Residue replacements in a minibinder against PduB

The starting design was a 94-residue minibinder modelled against the circularly permuted BMC domain of PduB, a bacterial microcompartment shell protein from Salmonella typhimurium. All structures and binding effects described here were computed, not measured.

Target sequence: EFVGTAIGDTLGLVIANVDTALLDAMKLEKRYRSIGILGARTGAGPHIMAADEAVKATNTEVVSIELPRDTKGGAGHGSLIILGGNDVSDVKRGIEVALKELDRTF

Starting design: EIEFYLKPGITVEPKEFILDGNPTLLLKIYDSKGDLMLQLIAVRDKNGKVTYTIYFFDEDGNVFYRLKSKAKRLRITIKFLDEDGNPTEILEFN

Structure prediction before any mutation:
Amino acid sequence: EFVGTAIGDTLGLVIANVDTALLDAMKLEKRYRSIGILGARTGAGPHIMAADEAVKATNTEVVSIELPRDTKGGAGHGSLIILGGNDVSDVKRGIEVALKELDRTF
Amino acid sequence: EIEFYLKPGITVEPKEFILDGNPTLLLKIYDSKGDLMLQLIAVRDKNGKVTYTIYFFDEDGNVFYRLKSKAKRLRITIKFLDEDGNPTEILEFN
């Protein structure tokens, strides 16, 4: 299950200076100024582990985990981990850490 | 500002066009199998304000997460990464 795709089909996304309406729509606390999103086609386990490493190494927090609910067989067919941070540089670094952890593990 | 970091194998199909008089950007991002992972559509209205929506797709092609917001100015950067995590190509949209 931890054998990923040939290339790890993973993307990172950083939104700087988020609008408060976006934070409200995501039901997040308005103290974050930047949001990072880690999207992967791997199972949820490796994805969550990478996010854990990111928040340990940077001033970011995991603020949401989004998984498809109707996946066949129980394993995720894609997942999103959302990071929040005060400074955009913290969020960018968190995404970089997470992307590297996915390379090392899978 | 929105910055994408794409691992090897992920591809991007950008399209810029006019939708009812409004400059519009459509970005489709595909996984290594060619399946749609993410779609961003950004529309600039006559006052210069941009409304954007980002759709996230599972492997079955279903939207499982959606973000919509506004910005007075939206800069989008796409960084294609190599195996070491270094950018090899950068696309920018304003």

The binder's first strand lay alongside a target strand, with binder E1, E3, Y5 and K7 forming backbone hydrogen bonds to target A16, V14, G12 and T10, respectively. Binder F56, F64, Y65 and L67 covered a largely nonpolar surface that included target L22, M26, I37, P68, L80 and I82. Binder loops met the polar target residues D9, R41 and H77.

The first replacement, E3V, was predicted to be beneficial for binding to the target. The valine kept the backbone bond to target V14 and gave up the salt bridge to target K92, which binder E1 took over. Binder Y5 also gained contact with target I95. Valine favors strand conformations, so it may have steadied the pairing while the charge interaction moved elsewhere. This design became the running best.

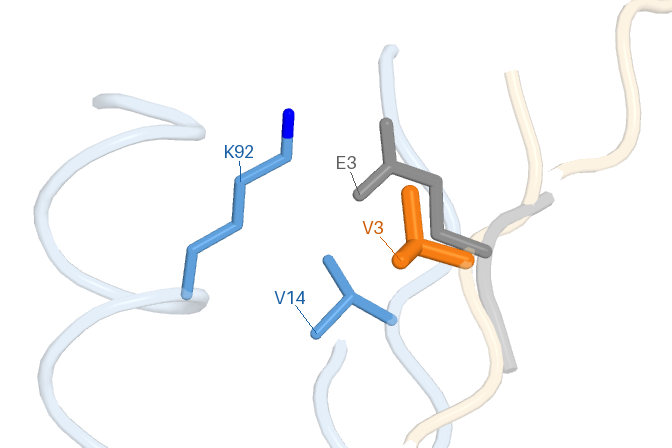
E3V is shown beside target V14 and K92, with the old side chain in gray, the new one in orange and target residues in blue. Here and below, any dashes link polar atoms that lie close in one sampled model; the text goes by what most predictions agree on, which may be fewer bonds.

In silico, the K70R variant's affinity was on par with the running best. On the binder's sixth strand, lysine and arginine each formed a salt bridge with target D19, so the larger charged group apparently added little. K70 was kept.

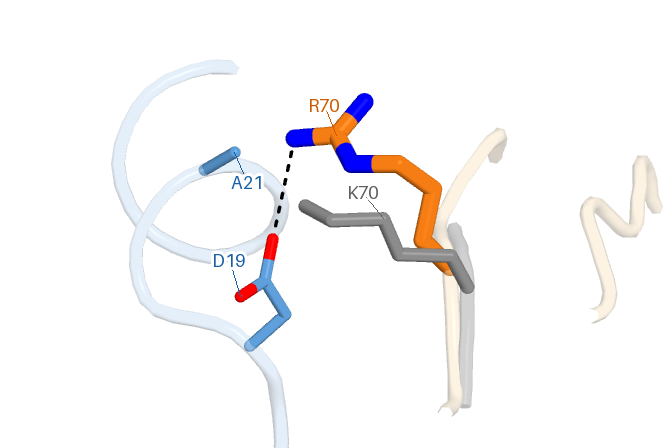
K70R is shown with target D19 and A21.

On the next prediction, Y5T, I10K and D58Q together made binding much weaker. Binder Y5 had reached from the first strand to target helix residues I95, E96 and L99; of these, threonine reached only L99. In the loops, binder K10 gained a salt bridge to target D9 but left target L11, and binder Q58 lost the backbone bond to target R41. Reduced nonpolar contact was a plausible cause, though no single replacement could be blamed. None was kept.

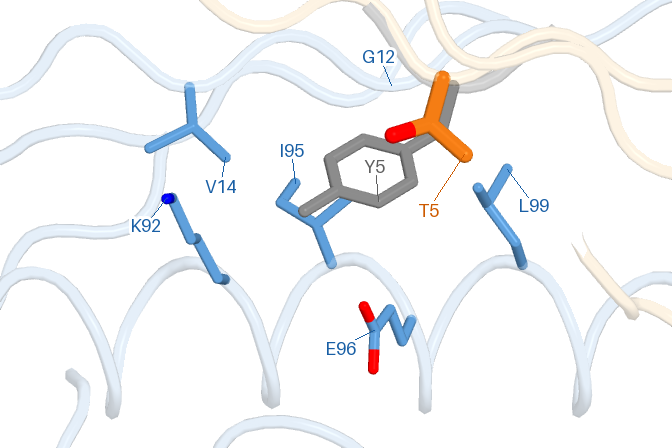
Y5T is shown with target G12, V14, K92, I95, E96 and L99.

K70T had essentially no effect on predicted binding. A hydrogen bond replaced the salt bridge to target D19. Taken with the arginine result, this suggested that binder position 70 did not need a positive charge. The running best was unchanged.

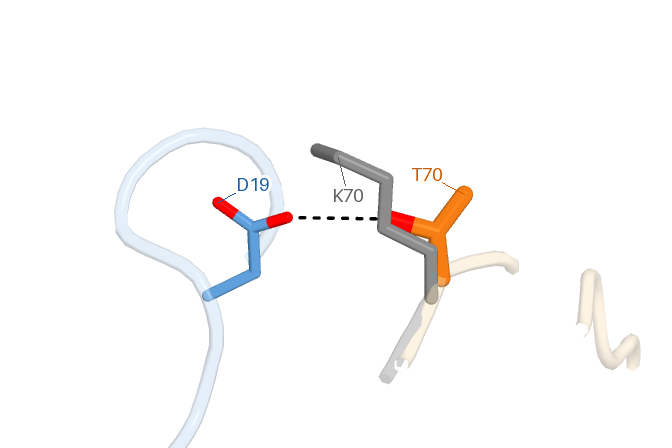
K70T is shown with target D19.

The V3M variant's affinity was estimated to be lower than that of the running best. Methionine preserved the backbone bond to target V14 and leaned against target K92, while binder E1 lost its salt bridge to that lysine. The longer side chain may have disturbed the charge pair or supported the strand less well. V3 stayed.

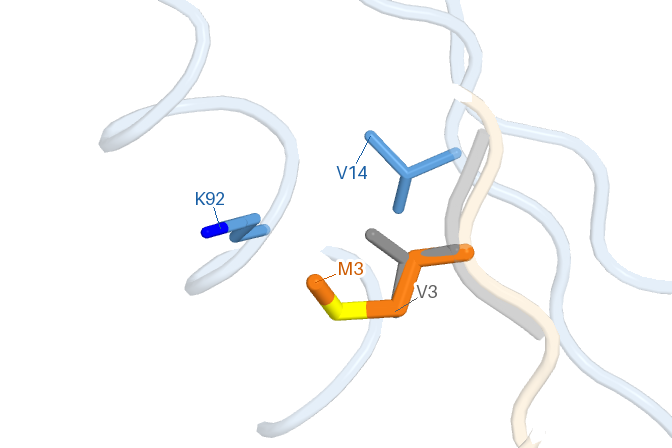
V3M is shown with target V14 and K92.

For binding to the target, L67M was computed to be neutral. On the sixth strand, binder L67 had touched target L22 and M26, and methionine extended this to target I15 and I37. Losses elsewhere, including the contact between binder L6 and target L11, may have offset the wider reach. Leucine was retained.

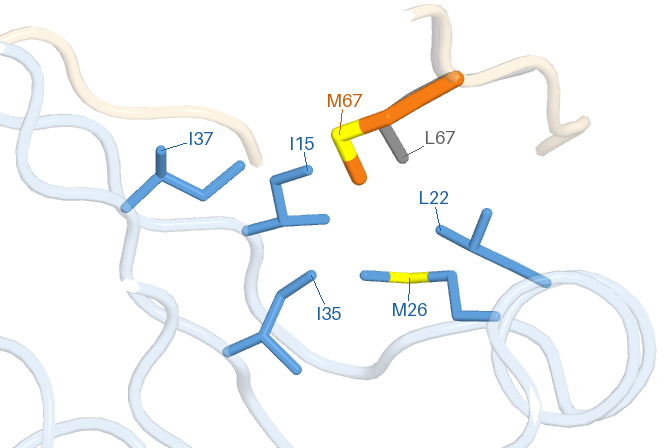
L67M is shown with target I15, L22, M26, I35 and I37.

In silico, the E59S variant's affinity improved slightly over the running best. The loop glutamate had rested against target R41, G76 and H77. Serine kept the backbone pairing with target H77 and added a side-chain hydrogen bond to that residue's backbone, while binder M37 gained contact with target T10 and A40. A short hydroxyl side chain may have suited this close approach between loops. E59S joined E3V in the running best.

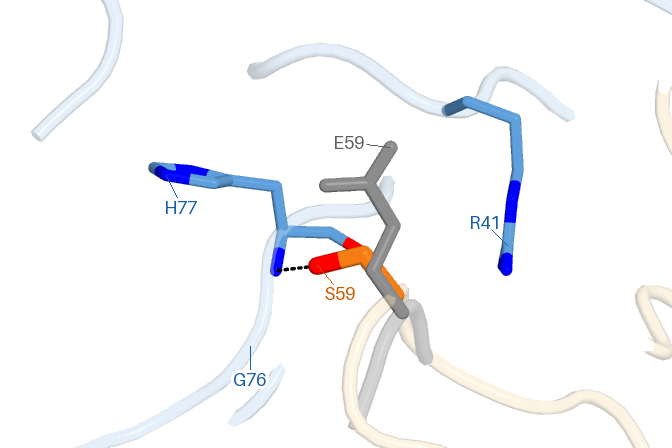
E59S is shown with target R41, G76 and H77.

As predicted here, L67I made binding no different. Isoleucine stayed against target L22 and exchanged target M26 for I15, while binder Y65 picked up the contact with target M26. The site seemed to accept several aliphatic shapes, and the replacement was not carried forward.

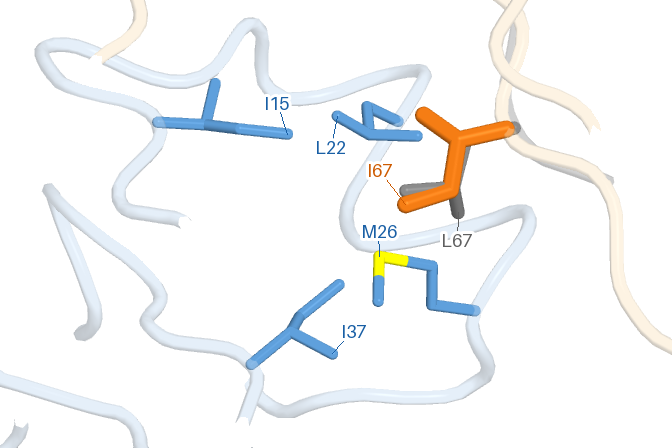
L67I is shown with target I15, L22, M26 and I37.

The combination of L6I, F57D and D84Y weakened modelled binding. In the first strand, binder I6 no longer held contact with target L11, and the loop residue Y84 lost the backbone bond to target K100. Binder D57, on the fifth strand, preserved the backbone bond to target R41. Binder K7 and I10 also lost contacts, suggesting a loosening around the end of the first strand, but the individual effects could not be separated. The design was set aside.

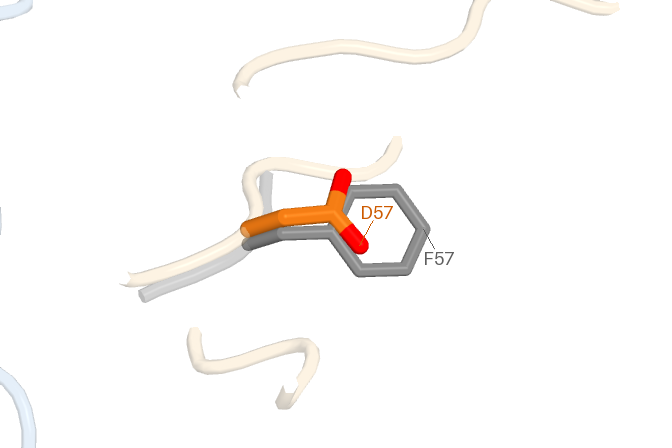
F57D is shown with no target residue close enough to be drawn.

With V3N, F56I and F64I, affinity was estimated to be far lower than that of the running best. Binder N3 kept the backbone bond to target V14. On the fifth and sixth strands, both isoleucines still touched target L80, but binder position 56 lost target L13 and I37, and position 64 lost target L67 and S79. The smaller side chains probably covered this surface less fully, and asparagine's low strand preference may have added to the cost. None was adopted.

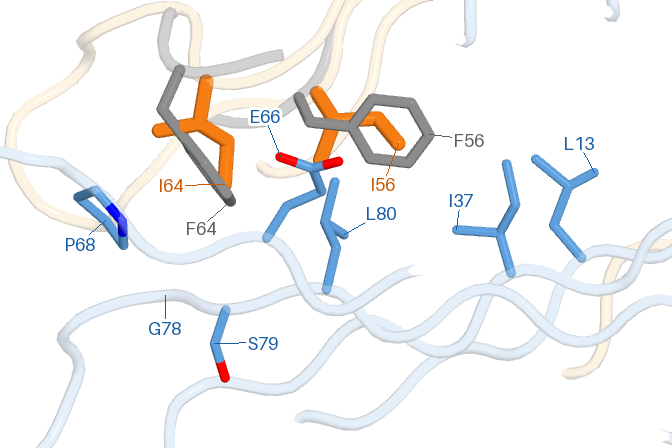
F64I and F56I are shown with target L13, I37, E66, P68, G78, S79 and L80.

For predicted binding, V3Y was slightly detrimental. Tyrosine kept the backbone pairing and added contact with target V14 and K92, yet the salt bridge from binder E1 to target K92 disappeared, as it had with methionine. Extra bulk here again seemed to bring no net benefit, and valine remained.

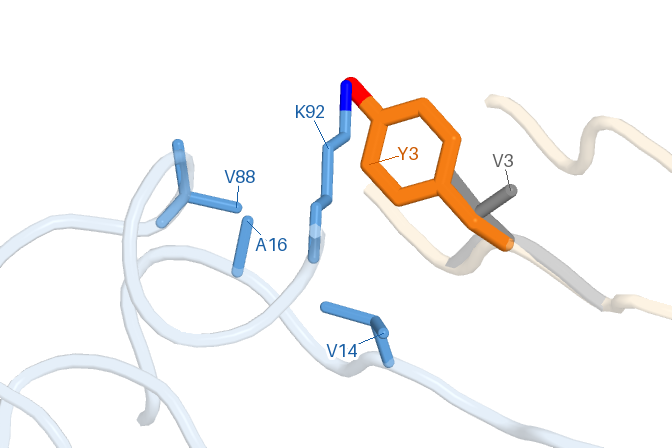
V3Y is shown with target V14, A16, V88 and K92.

The I54V variant's computed affinity was level with the running best. Binder I54, on the fifth strand, had only grazed target L13 and I15, and valine made no persistent contact. There was probably little to lose by shortening it. The running best kept I54.

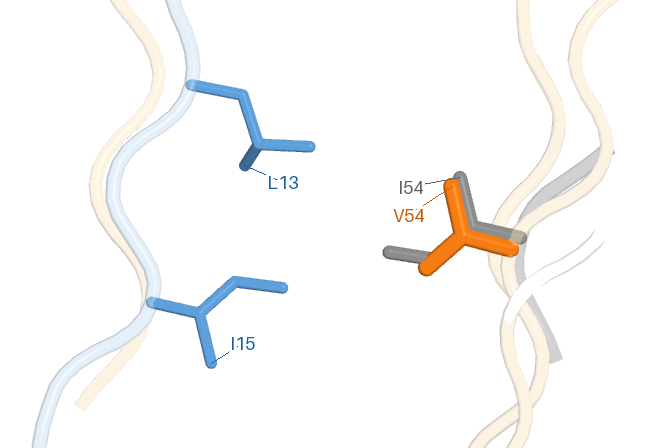
I54V is shown with target L13 and I15.

Together, K7L, S59E and Y65F left predicted binding about the same. Binder L7 stayed against target T10 and L99 and regained a backbone bond to T10, but could not form the salt bridge to target D103. Binder E59 traded the bonds to target H77 for contact with target R41. On the sixth strand, binder F65 kept the tyrosine's contacts with target E66, L80 and I82 and added M26. Gains and losses may have cancelled, and the set was not kept.

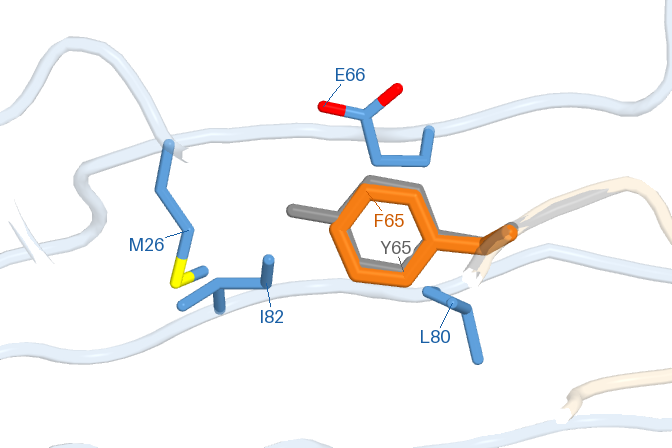
Y65F is shown with target M26, E66, L80 and I82.

D31A, M37Y and S59H together slightly weakened predicted binding. In its loop, binder A31 escaped the like-charge approach to target D9 but lost the salt bridge to target R41. On the fourth strand, binder Y37 added hydrogen bonds to the backbone of target D9, G39 and A40. Binder H59 bonded to target D70 instead of H77, and binder D58 lost its hold on target R41 and P68. The new bonds apparently did not repay these losses, and the running best stood.

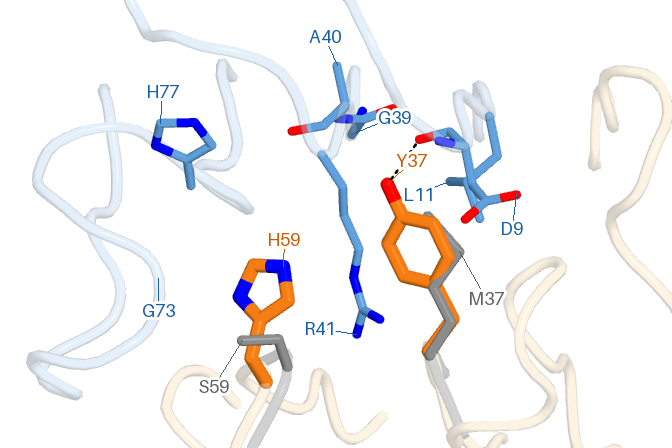
M37Y and S59H are shown with target D9, L11, G39, A40, R41, G73 and H77.

The F56M variant's affinity was estimated to be below that of the running best. Like isoleucine earlier, methionine touched target L80 but lost target L13 and I37. This time the replacement came alone, which gave firmer grounds to infer that the broad phenylalanine ring was useful for spanning these nonpolar strand residues. F56 was retained.

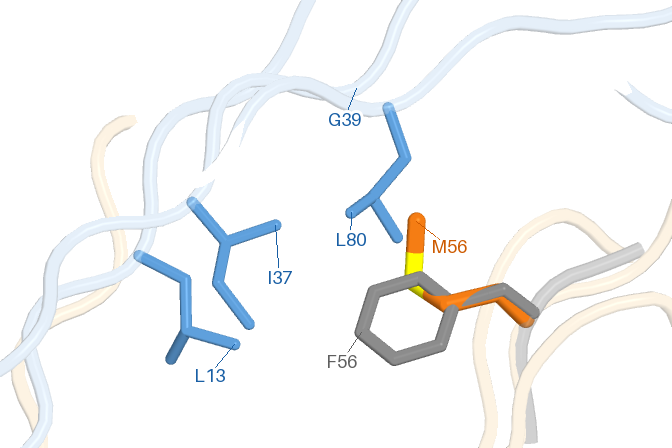
F56M is shown with target L13, I37, G39 and L80.

For binding to the target, the set V3T, Y65F and K68P was predicted to be slightly detrimental. Binder T3 kept the backbone bond to target V14, and binder F65 again added target M26. Binder K68 had only skimmed target L22, whereas proline met target A25. The contacts did not explain the decline, although proline generally fits poorly in a strand. The design was not carried forward.

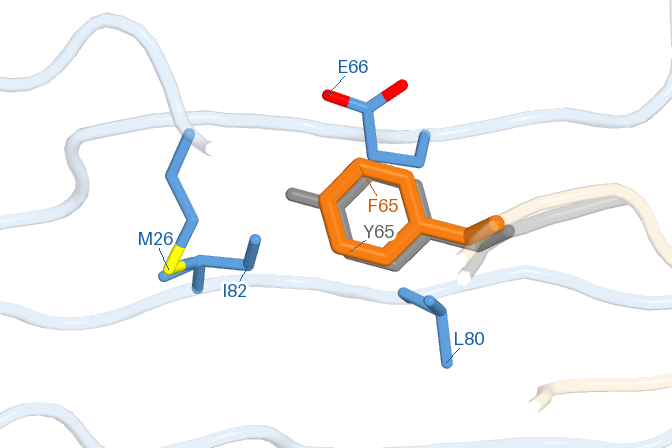
Y65F is shown with target M26, E66, L80 and I82.

In silico, the affinity of the design with I10L, S69Q and E83K improved over the running best. On the sixth strand, binder S69 had touched only target L22; glutamine also reached target V18 and D19 and hydrogen-bonded to the D19 backbone. In the loops, binder L10 kept target D9 and L11 but left T10, while binder position 83 remained at the fringe of target D103. The longer reach of glutamine was a plausible contributor, as was a more favorable charge near target D103, but none of the replacements was tested alone. All three were carried forward.

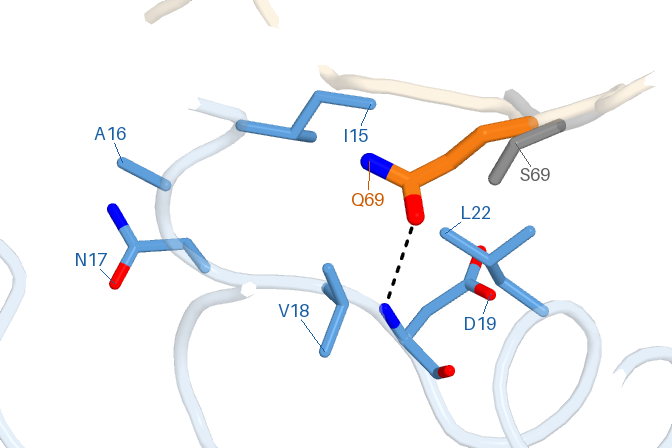
S69Q is shown with target I15, A16, N17, V18, D19 and L22.

L38M had no appreciable effect on modelled binding. On the fourth strand, leucine had sat against target L11, which methionine only brushed. Binder I29 gained contact with that same target residue and may have compensated. L38 was kept.

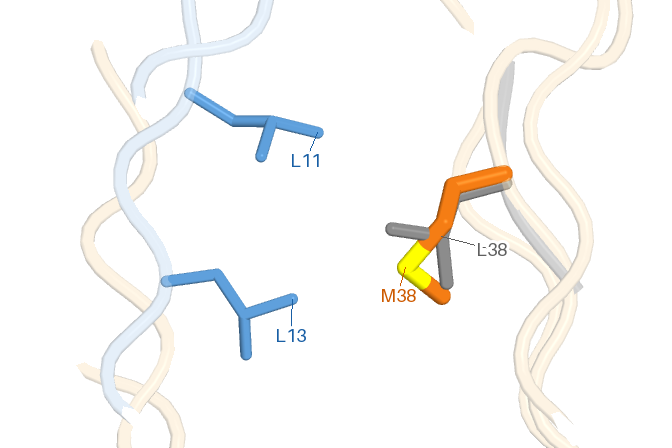
L38M is shown with target L11 and L13.

The best design overall carried E3V, I10L, E59S, S69Q and E83K. It was predicted to bind far better than the starting design, and its interface was modelled with confidence.

Final design: EIVFYLKPGLTVEPKEFILDGNPTLLLKIYDSKGDLMLQLIAVRDKNGKVTYTIYFFDSDGNVFYRLKQKAKRLRITIKFLDKDGNPTEILEFN

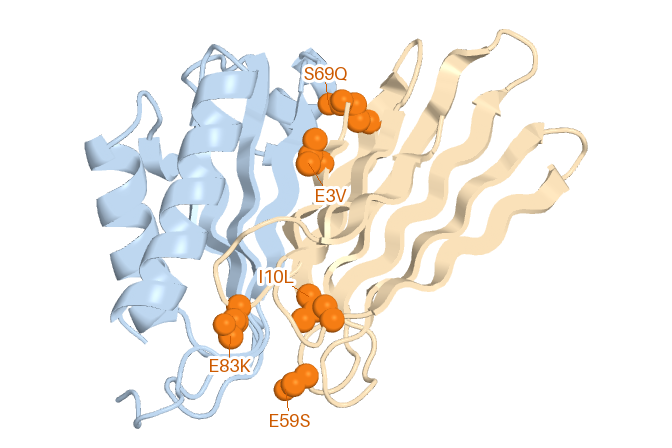
The final complex is shown with the target in pale blue, the binder in pale orange and the side chains that differ from the start as orange spheres.

Overall, the predictions favored a binder whose first strand paired with the target backbone from T10 to A16. Compact valine did better at binder position 3 than glutamate, methionine or tyrosine. The favored designs kept aromatic rings at binder position 5, against the target helix bearing I95 and L99, and at positions 56 and 64, around target L80. The evidence was clearest for F56, since Y5 and F64 were replaced only in combinations. Aliphatic side chains at binder positions 6, 10, 37 and 38 covered target L11.

At the edges, the predictions slightly favored serine at binder position 59 against the backbone of target H77, and favored binder L10, Q69 and K83 as a group. Binder positions 38, 54, 67 and 70 tolerated the replacements tried without gaining from them. The changes to avoid, on these predictions, were removing the central aromatic rings, enlarging binder position 3 and, more tentatively, disturbing the contacts around target L11 and R41.